The target was the Rieske (2Fe-2S) protein from Streptomyces, in a sequence that may be only one domain of it.

Target sequence: MLCGAALVSAGAVGLTATACGEGGSQPAEAVGEPVQLGPAEEVPVGGAQLYRDEKVLVCRPEAGEYRAFSAVCPHAGCVLSGIRDDVAVCSCHGSTFEPATGEVLRGPAEEPLTPLELEIDAGDGVMVARPQA

Starting design, a minibinder of 93 residues: QLSYEDYKNIEFDEEELEILEKAIKVHKRMVKRNLKEFGIEPSEDDYKQPYTSGMQLPFRFFVYNYKHNLEELDEYMKAGLYSDFFEEILKEL

The predicted pose of the binder on its target:
């Protein structure tokens, strides 16, 4: 019934070696490596841009100010689906977030979006997002 | 208790595949409902997230334990993780 005997690797490692199953693993991983986005100017002033493939949300509160957050919902790891009326929406269970701060507006998520560092290349104006130190 | 890799590799029989298909349909309805509230049209990626974001494990966990170990499923649901999702699926069964 249970097939609950964790597979024993033939090596010296005990049966618990498969404890790595950490529940569906990590939510589509918060951004762990630097990732290139698009030109900074494509983010609307006073608005936000969702980079779903890169899993990054960029908010531009003022012409010279940018903020970046992981677009991976901290509840179950779904990538945010879109932004409407200044609300970032996760489709999986209906969590919503404030794009300018990453704060939860509505659960079931209970933690904010993870902030990222954003660099804009002086030469071509392309944004790169990376984890904060 | 089965590991992440065990669940990932289970070959389901015909009845289990039917349950899995129902679970996927339920999730797609939830996705559409959640996005409709904001006037957002779901993309194909929105419907496929359970397969690419780690939700695949909850689907497979549900199907296996619904068929083979209801006690484990009940205990998991009492712990609260993914319980809303599992409850929606149970309504279809």
């Amino acid at each position: 019934m249970l097939c609950g005997a964790a597979l024993v690797s033939a090596g010296a490692v005990g049966l618990t070696a498969t404890a790595c199953g950490e529940g569906g693993s990590q939510p589509a991983e918060a951004v762990g490596e630097p990732v290139q986005l698009g030109p900074a100017e494509e983010v609307p002033v006073g608005g936000a841009q969702l980079y779903r493939d890169e899993k990054v949300l960029v908010c531009r509160p003022e012409a010279g100010e940018y903020r970046a957050f992981s677009a991976v919902c901290p509840h179950a790891g779904c990538v945010l689906s879109g932004i409407r009326d200044d609300v970032a929406v996760c489709s999986c269970h209906g969590s919503t977030f404030e794009p300018a701060t990453g704060e939860v507006l509505r659960g079931p998520a209970e933690e904010p979006l993870t902030p990222l560092e954003l660099e804009i290349d002086a030469g071509d104006g392309v944004m790169v997002a990376r984890p904060q130190a | 208790q089965l590991s992440y890799e065990d669940y990932k590799n289970i070959e389901f029989d015909e009845e289990e595949l039917e349950i899995l298909e129902k679970a996927i349909k339920v999730h797609k309805r939830m996705v559409k409902r959640n996005l409709k509230e904001f006037g957002i049209e779901p993309s194909e990626d929105d419907y496929k997230q359970p397969y690419t974001s780690g939700m695949q494990l909850p689907f497979r966990f549900f199907v296996y334990n619904y068929k083979h170990n209801l006690e484990e499923l009940d205990e998991y649901m009492k712990a609260g993780l993914y319980s809303d999702f599992f409850e929606e699926i149970l309504k279809e069964l």

Every structure and every effect described here was computed; no binding measurement stands behind any of them.

The first design carried H27N+N34K+L35F, three neighbouring swaps on helix 2 of the binder. Its predicted affinity was far lower than that of the starting design, which stayed the incumbent. There, binder His27 had packed on target Cys92, Asn34 had hydrogen-bonded to the backbone of Ser91 and Cys92, and Leu35 had rested on Ser81 and Ser91. The model found no dependable pose for the variant, so its new contacts cannot be read. Asparagine at 27 gave up an aromatic ring, which may have contributed, but the three swaps were not separated.

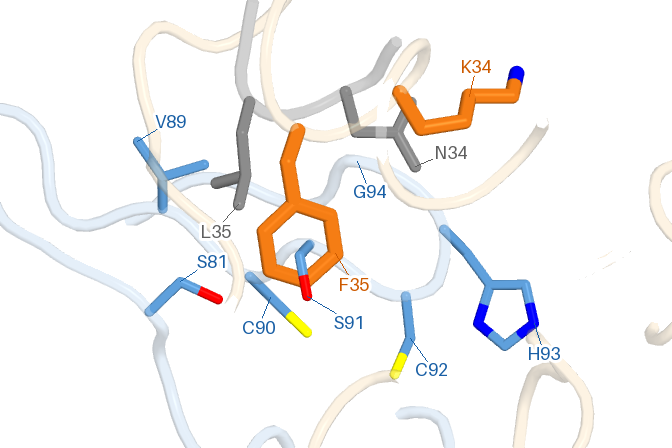
Binder swaps N34K and L35F laid onto the earlier design's pose, with the old side chains in gray, the new ones in orange and target residues, including Ser91, Cys92 and Gly94, in blue. These views use one predicted model apiece and draw its polar contacts as dashes; the description keeps to bonds found in a majority of the models.

The next design combined V31F+L35F on helix 2 with L57K on helix 4. The modelled interaction got weaker, and the incumbent stood. Phe31 moved its packing from target Ser91 to Cys92, while Phe35 kept the contacts of the leucine, with Ser81 and Ser91. Residue 57 had no steady contact before or after. Elsewhere, binder Ser43 lost its hydrogen bond to Arg52 and Asn34 its packing on Gly94. Two bulkier rings may have pushed the helix off its earlier fit.

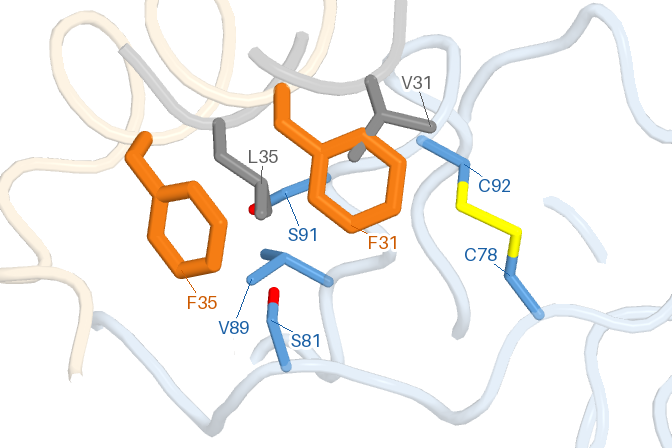
Binder swaps L35F and V31F near target residues Ser81, Ser91 and Cys92.

D46E, on helix 3, was tested alone, and predicted affinity came out lower; Asp46 was kept. The aspartate had paired with target Arg52 in a salt bridge and hydrogen-bonded to Ser81. The glutamate kept both and added a hydrogen bond to Ser91, yet the pose shifted: binder Leu35 lost its packing on Ser81, and Ser43 its hydrogen bond to Arg52. With charge unchanged, the extra length of glutamate is the likeliest cause.

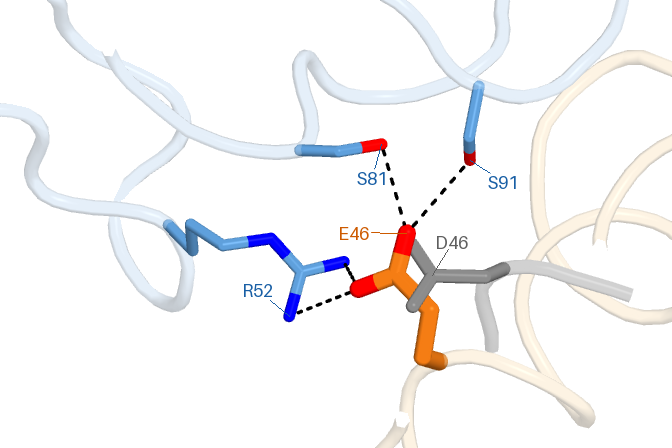
Binder swap D46E beside target residues Arg52, Ser81 and Ser91.

H27W+V31Q on helix 2 came together with H68V on helix 4. Predicted affinity was essentially unchanged, and the incumbent was retained. Trp27 still packed on target Cys92, as the histidine had, and Gln31 still packed on Ser91 while adding a hydrogen bond to it. Residue 68 had no steady contact in either design. One aromatic ring replaced another at 27, which may be why that spot tolerated the change.

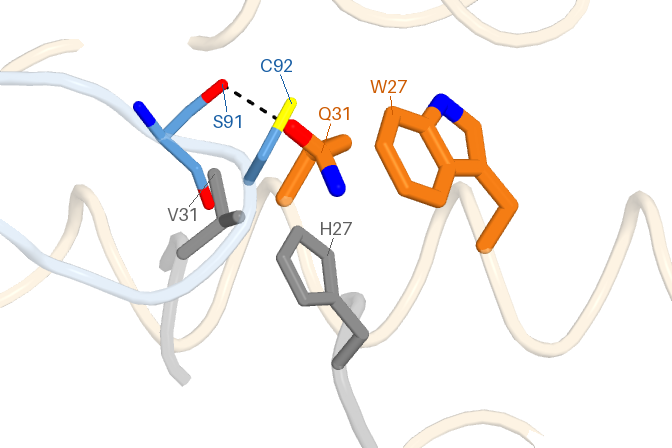
Binder swaps V31Q and H27W at target residues Ser91 and Cys92.

Another design joined L2S in the N-terminal loop, E37Y on helix 2 and Y64F on helix 4. The modelled interaction was weaker than the incumbent's, so none of the three was carried forward. Glu37 had formed a salt bridge with target Arg106; Tyr37 only grazed that arginine. Positions 2 and 64 had no steady contacts. New contacts between binder Tyr82 and His75 did not make up the difference. Loss of the negative charge opposite Arg106 is a reasonable explanation, though not an isolated one.

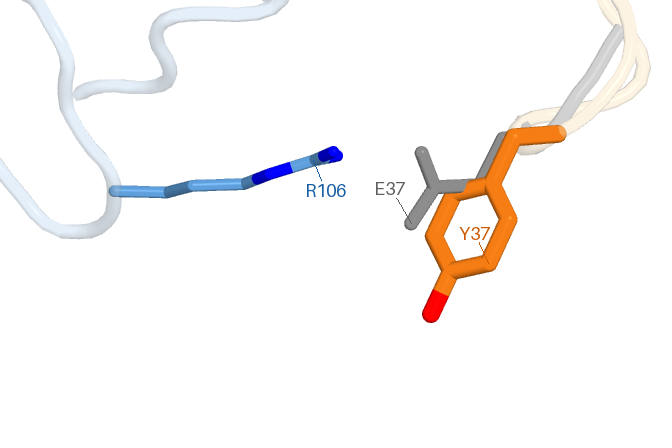
Binder swap E37Y beside target residue Arg106.

L2S returned in a design with M30F on helix 2 and Q49M on helix 3. Predicted affinity was lower, and the incumbent remained. Gln49 had packed on target Cys78, Val79 and Cys92 and hydrogen-bonded to the backbone of Val79; Met49 held no steady contact at all. Phe30 met the target as marginally as the methionine it replaced. The lost polar group at 49 probably mattered, with the caveat that three swaps were made together.

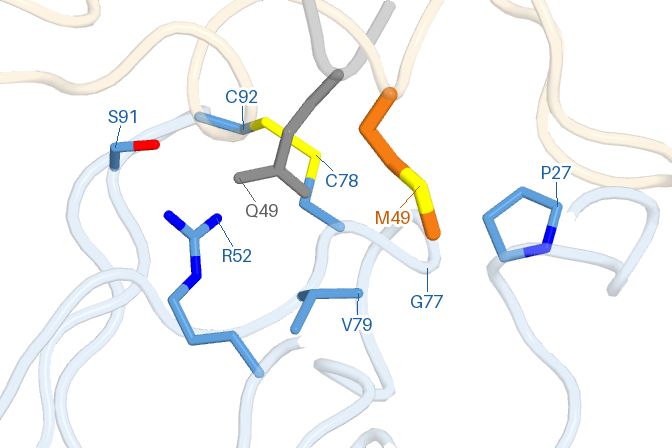
Binder swap Q49M near target residues Cys78, Val79 and Cys92.

P58E, on helix 4, was a single swap. The modelled interaction got stronger, and the design became the new incumbent. Pro58 had no steady contact, whereas Glu58 lightly touched target Ala76 and His93. With the shifted pose, binder Met55 gained packing on Cys92 and a backbone-to-backbone hydrogen bond with Ala76, and Tyr82 packed on His75. Glutamate also suits a helix better than proline, which may have helped the region settle.

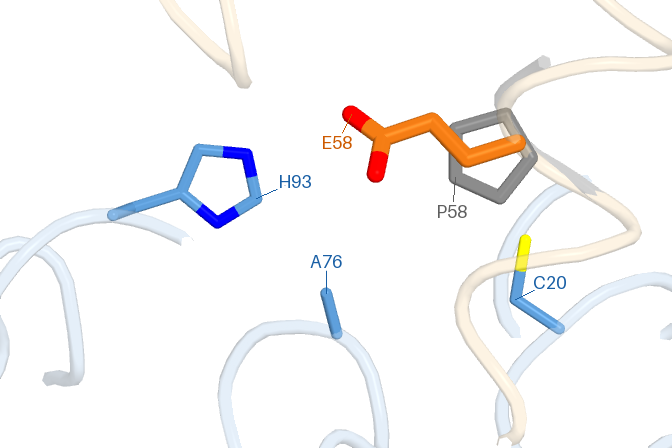
Binder swap P58E, with the old binder laid onto the new pose, near target residues Cys20, Ala76 and His93.

On that background, D45F on helix 3 was combined with S53A and Q56F on helix 4. Predicted affinity fell a long way, and the incumbent was kept. Asp45 had sat close to target Asp53, a like charge; Phe45 instead packed on Arg52 and Val79. Ala53 lost a light touch on Gly77 and Cys78, and residue 56 had no steady contact either way. Met55 lost its backbone hydrogen bond with Ala76. The new packing at 45 evidently did not offset the other changes, but the contacts do not show which swap was to blame.

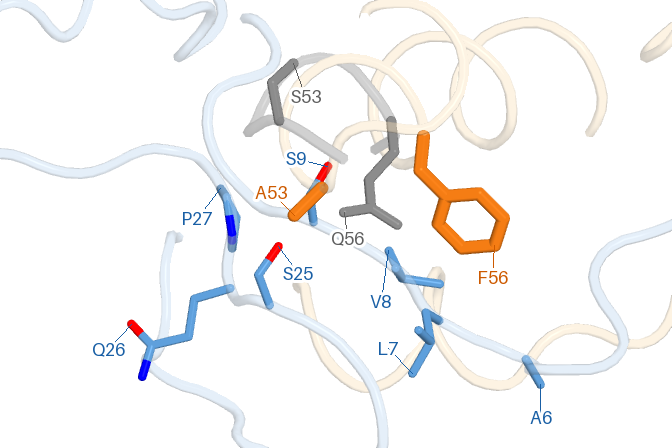
Binder swaps S53A and Q56F, with the old binder laid onto the new pose, near target residues including Ser25, Gln26 and Pro27.

N34M+D45E+M55W changed helices 2, 3 and 4 at once. The result was a much weaker modelled interaction, and the incumbent stood. Asn34 had hydrogen-bonded to the backbone of target Ser91 and packed on Ser91 and Gly94; Met34 packed on His93 instead. Glu45 packed on Arg52. Trp55 kept the packing on Cys78, Cys92 and His93 but lost the backbone hydrogen bond with Ala76. Methionine cannot replace the hydrogen bond of the Asn34 side chain, a likely part of the loss.

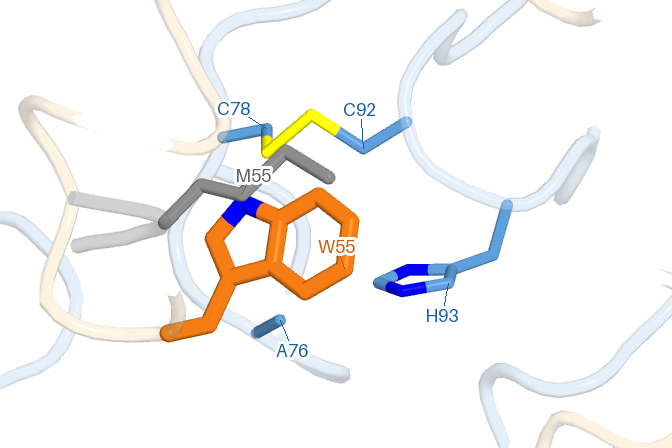
Binder swap M55W among target residues Ala76, Cys78, Cys92 and His93.

F38Y, near the end of helix 2, was then tried alone. Predicted affinity held level, and Phe38 stayed. The phenylalanine had packed on target Val87, Val89, Thr96 and Arg106, with its backbone hydrogen-bonded to Arg84. Tyr38 kept the packing on Val87, Val89 and Thr96 and hydrogen-bonded to Arg106, while the backbone bond to Arg84 was gone. A polar gain and a polar loss may simply have balanced.

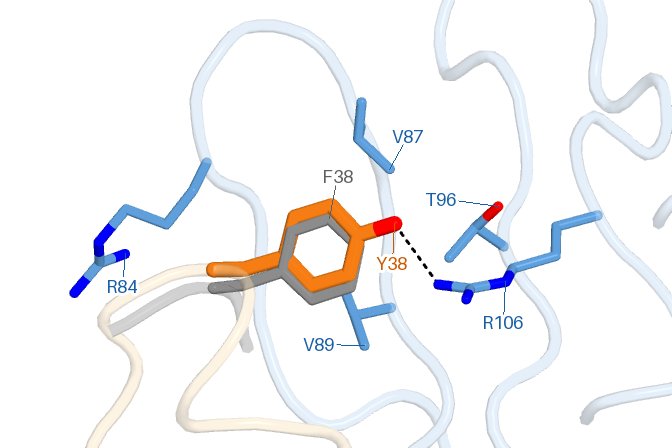
Binder swap F38Y among target residues Val87, Val89, Thr96 and Arg106.

The next design carried Y4R on helix 1, D46H on helix 3 and Y76I on helix 5. It was predicted to bind far more weakly, and the incumbent was unchanged. Tyr4 had hydrogen-bonded to the backbone of target Gly23; Arg4 packed on Thr18. His46 kept contact with Ser81 but lost the salt bridge with Arg52, which binder Asp45 took up instead. Ile76 newly packed on Ala12. Losing the negative charge at 46 probably hurt, though its share cannot be separated.

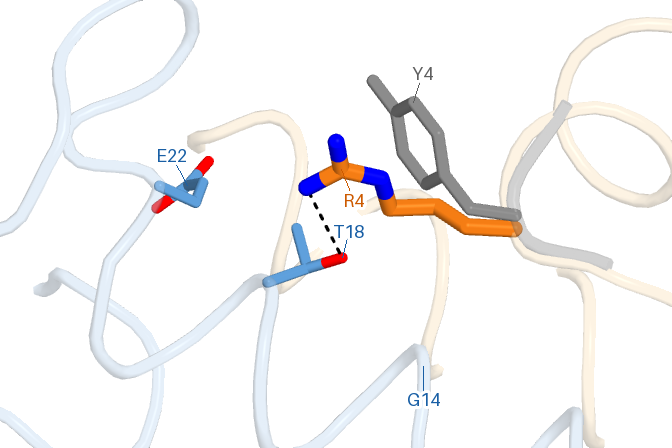
Binder swap Y4R, with the old binder laid onto the new pose, near target residues Gly14, Thr18 and Glu22.

F38Y came back with S43E, in the loop after helix 2, and F85L on helix 6. This time predicted affinity was higher, and all three swaps were carried forward. Tyr38 packed on target Val87, Val89 and Thr96 and kept the backbone hydrogen bond to Arg84. Glu43 turned the hydrogen bond of Ser43 to Arg52 into a salt bridge, and Leu85 packed on His93 as the phenylalanine had. The added charge pairing at 43 is a plausible source of the gain, but neither S43E nor F85L was tested alone.

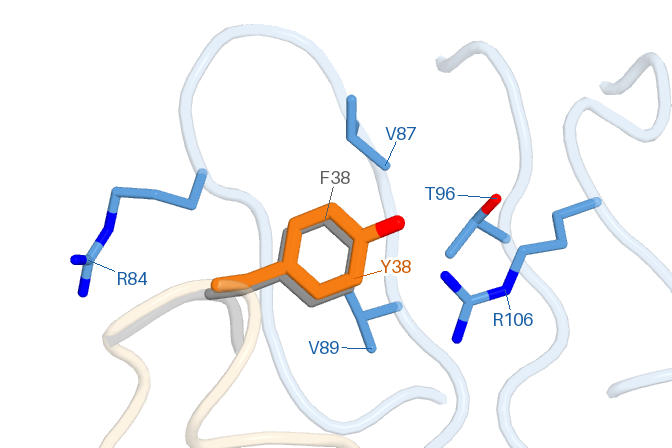
Binder swap F38Y, in the design that also carried S43E and F85L, near target residues Arg84, Val87 and Thr96.

E72L, on helix 5, was a single swap away from the target. Predicted affinity was about the same, and Glu72 was retained. Neither side chain had a steady target contact, which fits the flat result, although the pose shifted.

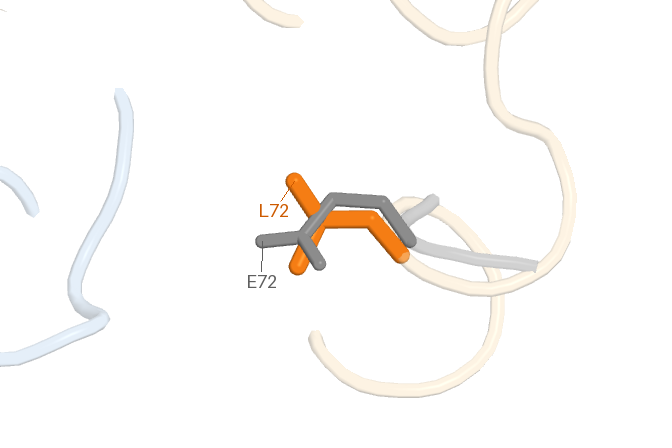
Binder swap E72L, with the old binder laid onto the new pose and no target residue close enough to be drawn.

S3L, in the N-terminal loop, was also made alone. It left the modelled interaction neither stronger nor weaker, and Ser3 stayed. Residue 3 had no steady contact before or after; in the shifted pose, binder Glu58 packed on target His93, without a visible effect on the outcome.

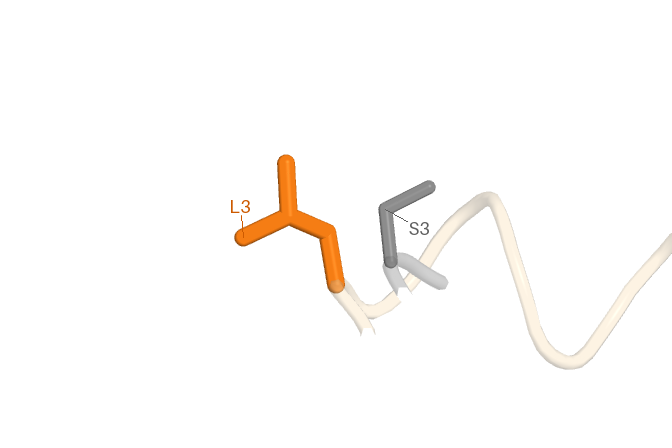
Binder swap S3L, with no target residue close enough to be drawn.

D45L put a leucine on helix 3 as the only change. Predicted affinity dropped heavily, and Asp45 was kept. The contacts do not explain this well: the one listed for Asp45 was an unfavourable closeness to target Asp53, and the variant gave no pose firm enough to read. Loss of a negative charge in the neighbourhood of Arg52 is a possible reason.

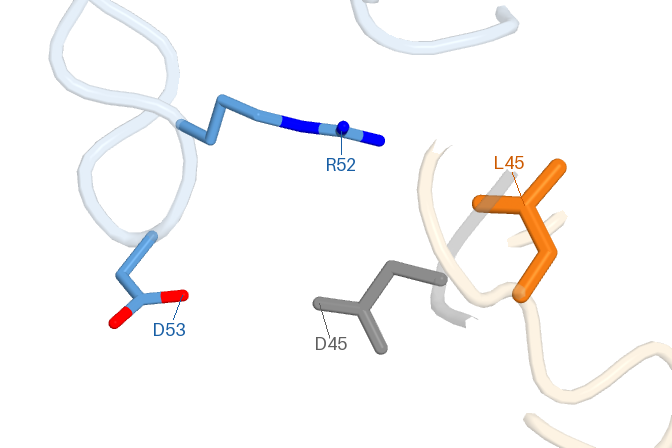
Binder swap D45L, laid onto the earlier design's pose, near target residues Arg52 and Asp53.

D45S was then joined by M55Q on helix 4 and Y82I in the loop after helix 5. The modelled interaction weakened, and the incumbent held its place. Ser45 hydrogen-bonded to target Arg52. Gln55 exchanged the packing of Met55 on Cys78, Cys92 and His93 for a hydrogen bond to the backbone of Ala76, and Ile82 made only light contact, as the tyrosine had. The lost nonpolar packing at 55 may have outweighed the new polar contacts.

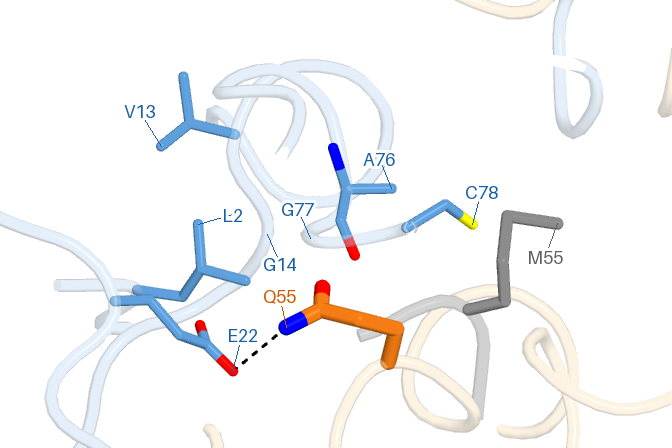
Binder swap M55Q, with the old binder laid onto the new pose, near target residues Ala76, Gly77 and Cys78.

L35T on helix 2, T52V in the loop before helix 4 and L70K on helix 5 were tested together. Predicted affinity rose, and the design became the incumbent. Thr35 touched target Ser81 and Ser91 only lightly, where the leucine had packed. Val52 gained packing on Gly77 and Cys78, while residue 70 had no steady contact. Binder Gln49 added a hydrogen bond to Ser91, and Tyr38 one to Arg106. Nonpolar packing by Val52 is a likely contributor, but the credit stays shared.

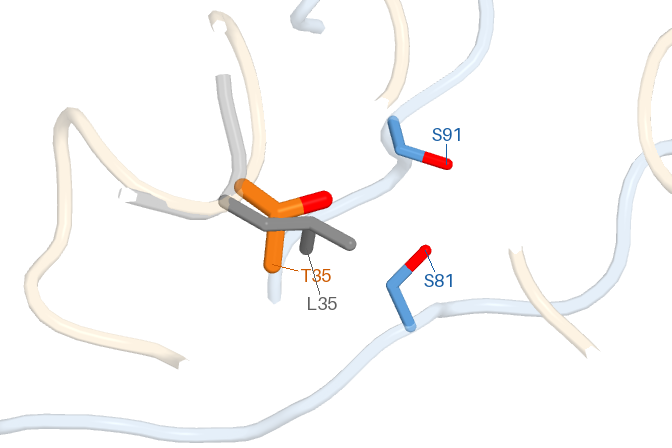
Binder swap L35T, with the old binder laid onto the new pose, at target residues Ser81 and Ser91.

Y4H+H27K+E58L altered helices 1, 2 and 4. Predicted affinity was far lower, and the incumbent was not replaced. Tyr4 had packed on target Cys20 and Glu22, His27 had packed on Cys92 and hydrogen-bonded to its backbone, and Glu58 had packed on and hydrogen-bonded to His93. No trustworthy pose emerged for the variant. Leucine at 58 cannot make the glutamate's side-chain hydrogen bond, one probable cost among three untested separately.

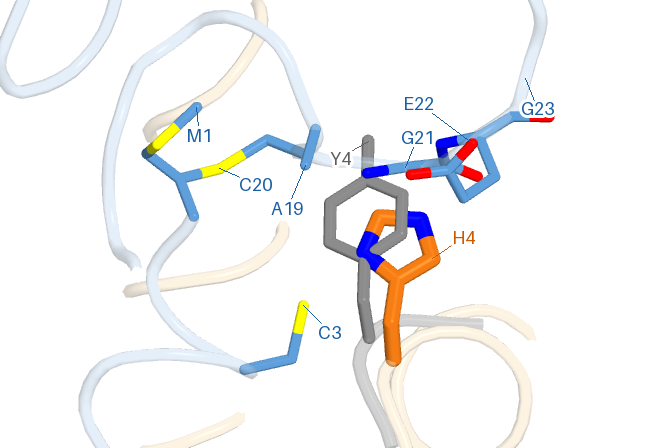
Binder swap Y4H, laid onto the earlier design's pose, near target residues Cys20, Glu22 and Gly23.

The best design overall was therefore the one that added L35T+T52V+L70K to P58E and F38Y+S43E+F85L. Its predicted affinity was far higher than that of the starting design.

Final design: QLSYEDYKNIEFDEEELEILEKAIKVHKRMVKRNTKEYGIEPEEDDYKQPYVSGMQLEFRFFVYNYKHNKEELDEYMKAGLYSDLFEEILKEL

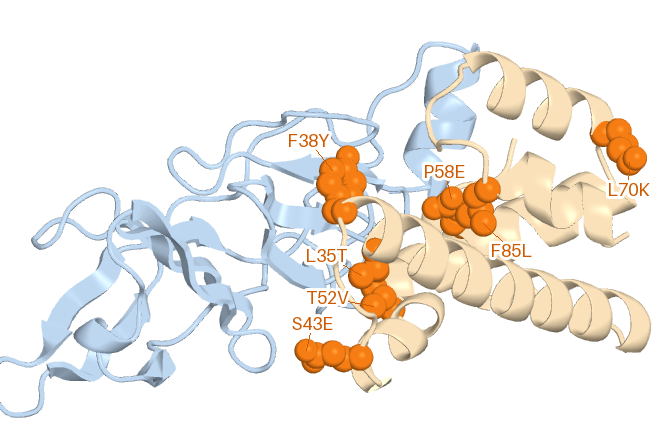
The whole final complex, with the target in pale blue, the binder in pale orange and the side chains that differ from the start as orange spheres.

For this target, the predictions favor a binder that answers its arginines with acids. In the final model, Glu37 pairs with target Arg106, and Glu43 and Asp46 pair with Arg52. Position 46 favors aspartate specifically: glutamate alone was predicted to be worse. Asp45 is also best left in place, since leucine alone was costly and every other replacement came in a design that lost ground, even though its listed contact does not show why.

Around target Ser91 and Cys92, the predictions favor side chains that combine fit with hydrogen bonding: asparagine at 34, glutamine at 49 and an aromatic residue at 27. At 35, phenylalanine appeared only in weaker designs and threonine in a stronger one, which hints against bulk there without proving it. Position 38 accepts phenylalanine or tyrosine against Val87, Val89 and Thr96.

Near target Cys78 and His93, methionine at 55 is worth keeping, as is the nonpolar packing of valine at 52. Glutamate at 58 is the best-supported improvement, because it was tested alone. What to avoid is removing acids that face arginines, giving up the polar side chains at 34 and 49, or crowding helix 2 with extra rings. Positions 3 and 72, which lack steady target contacts, offered nothing either way.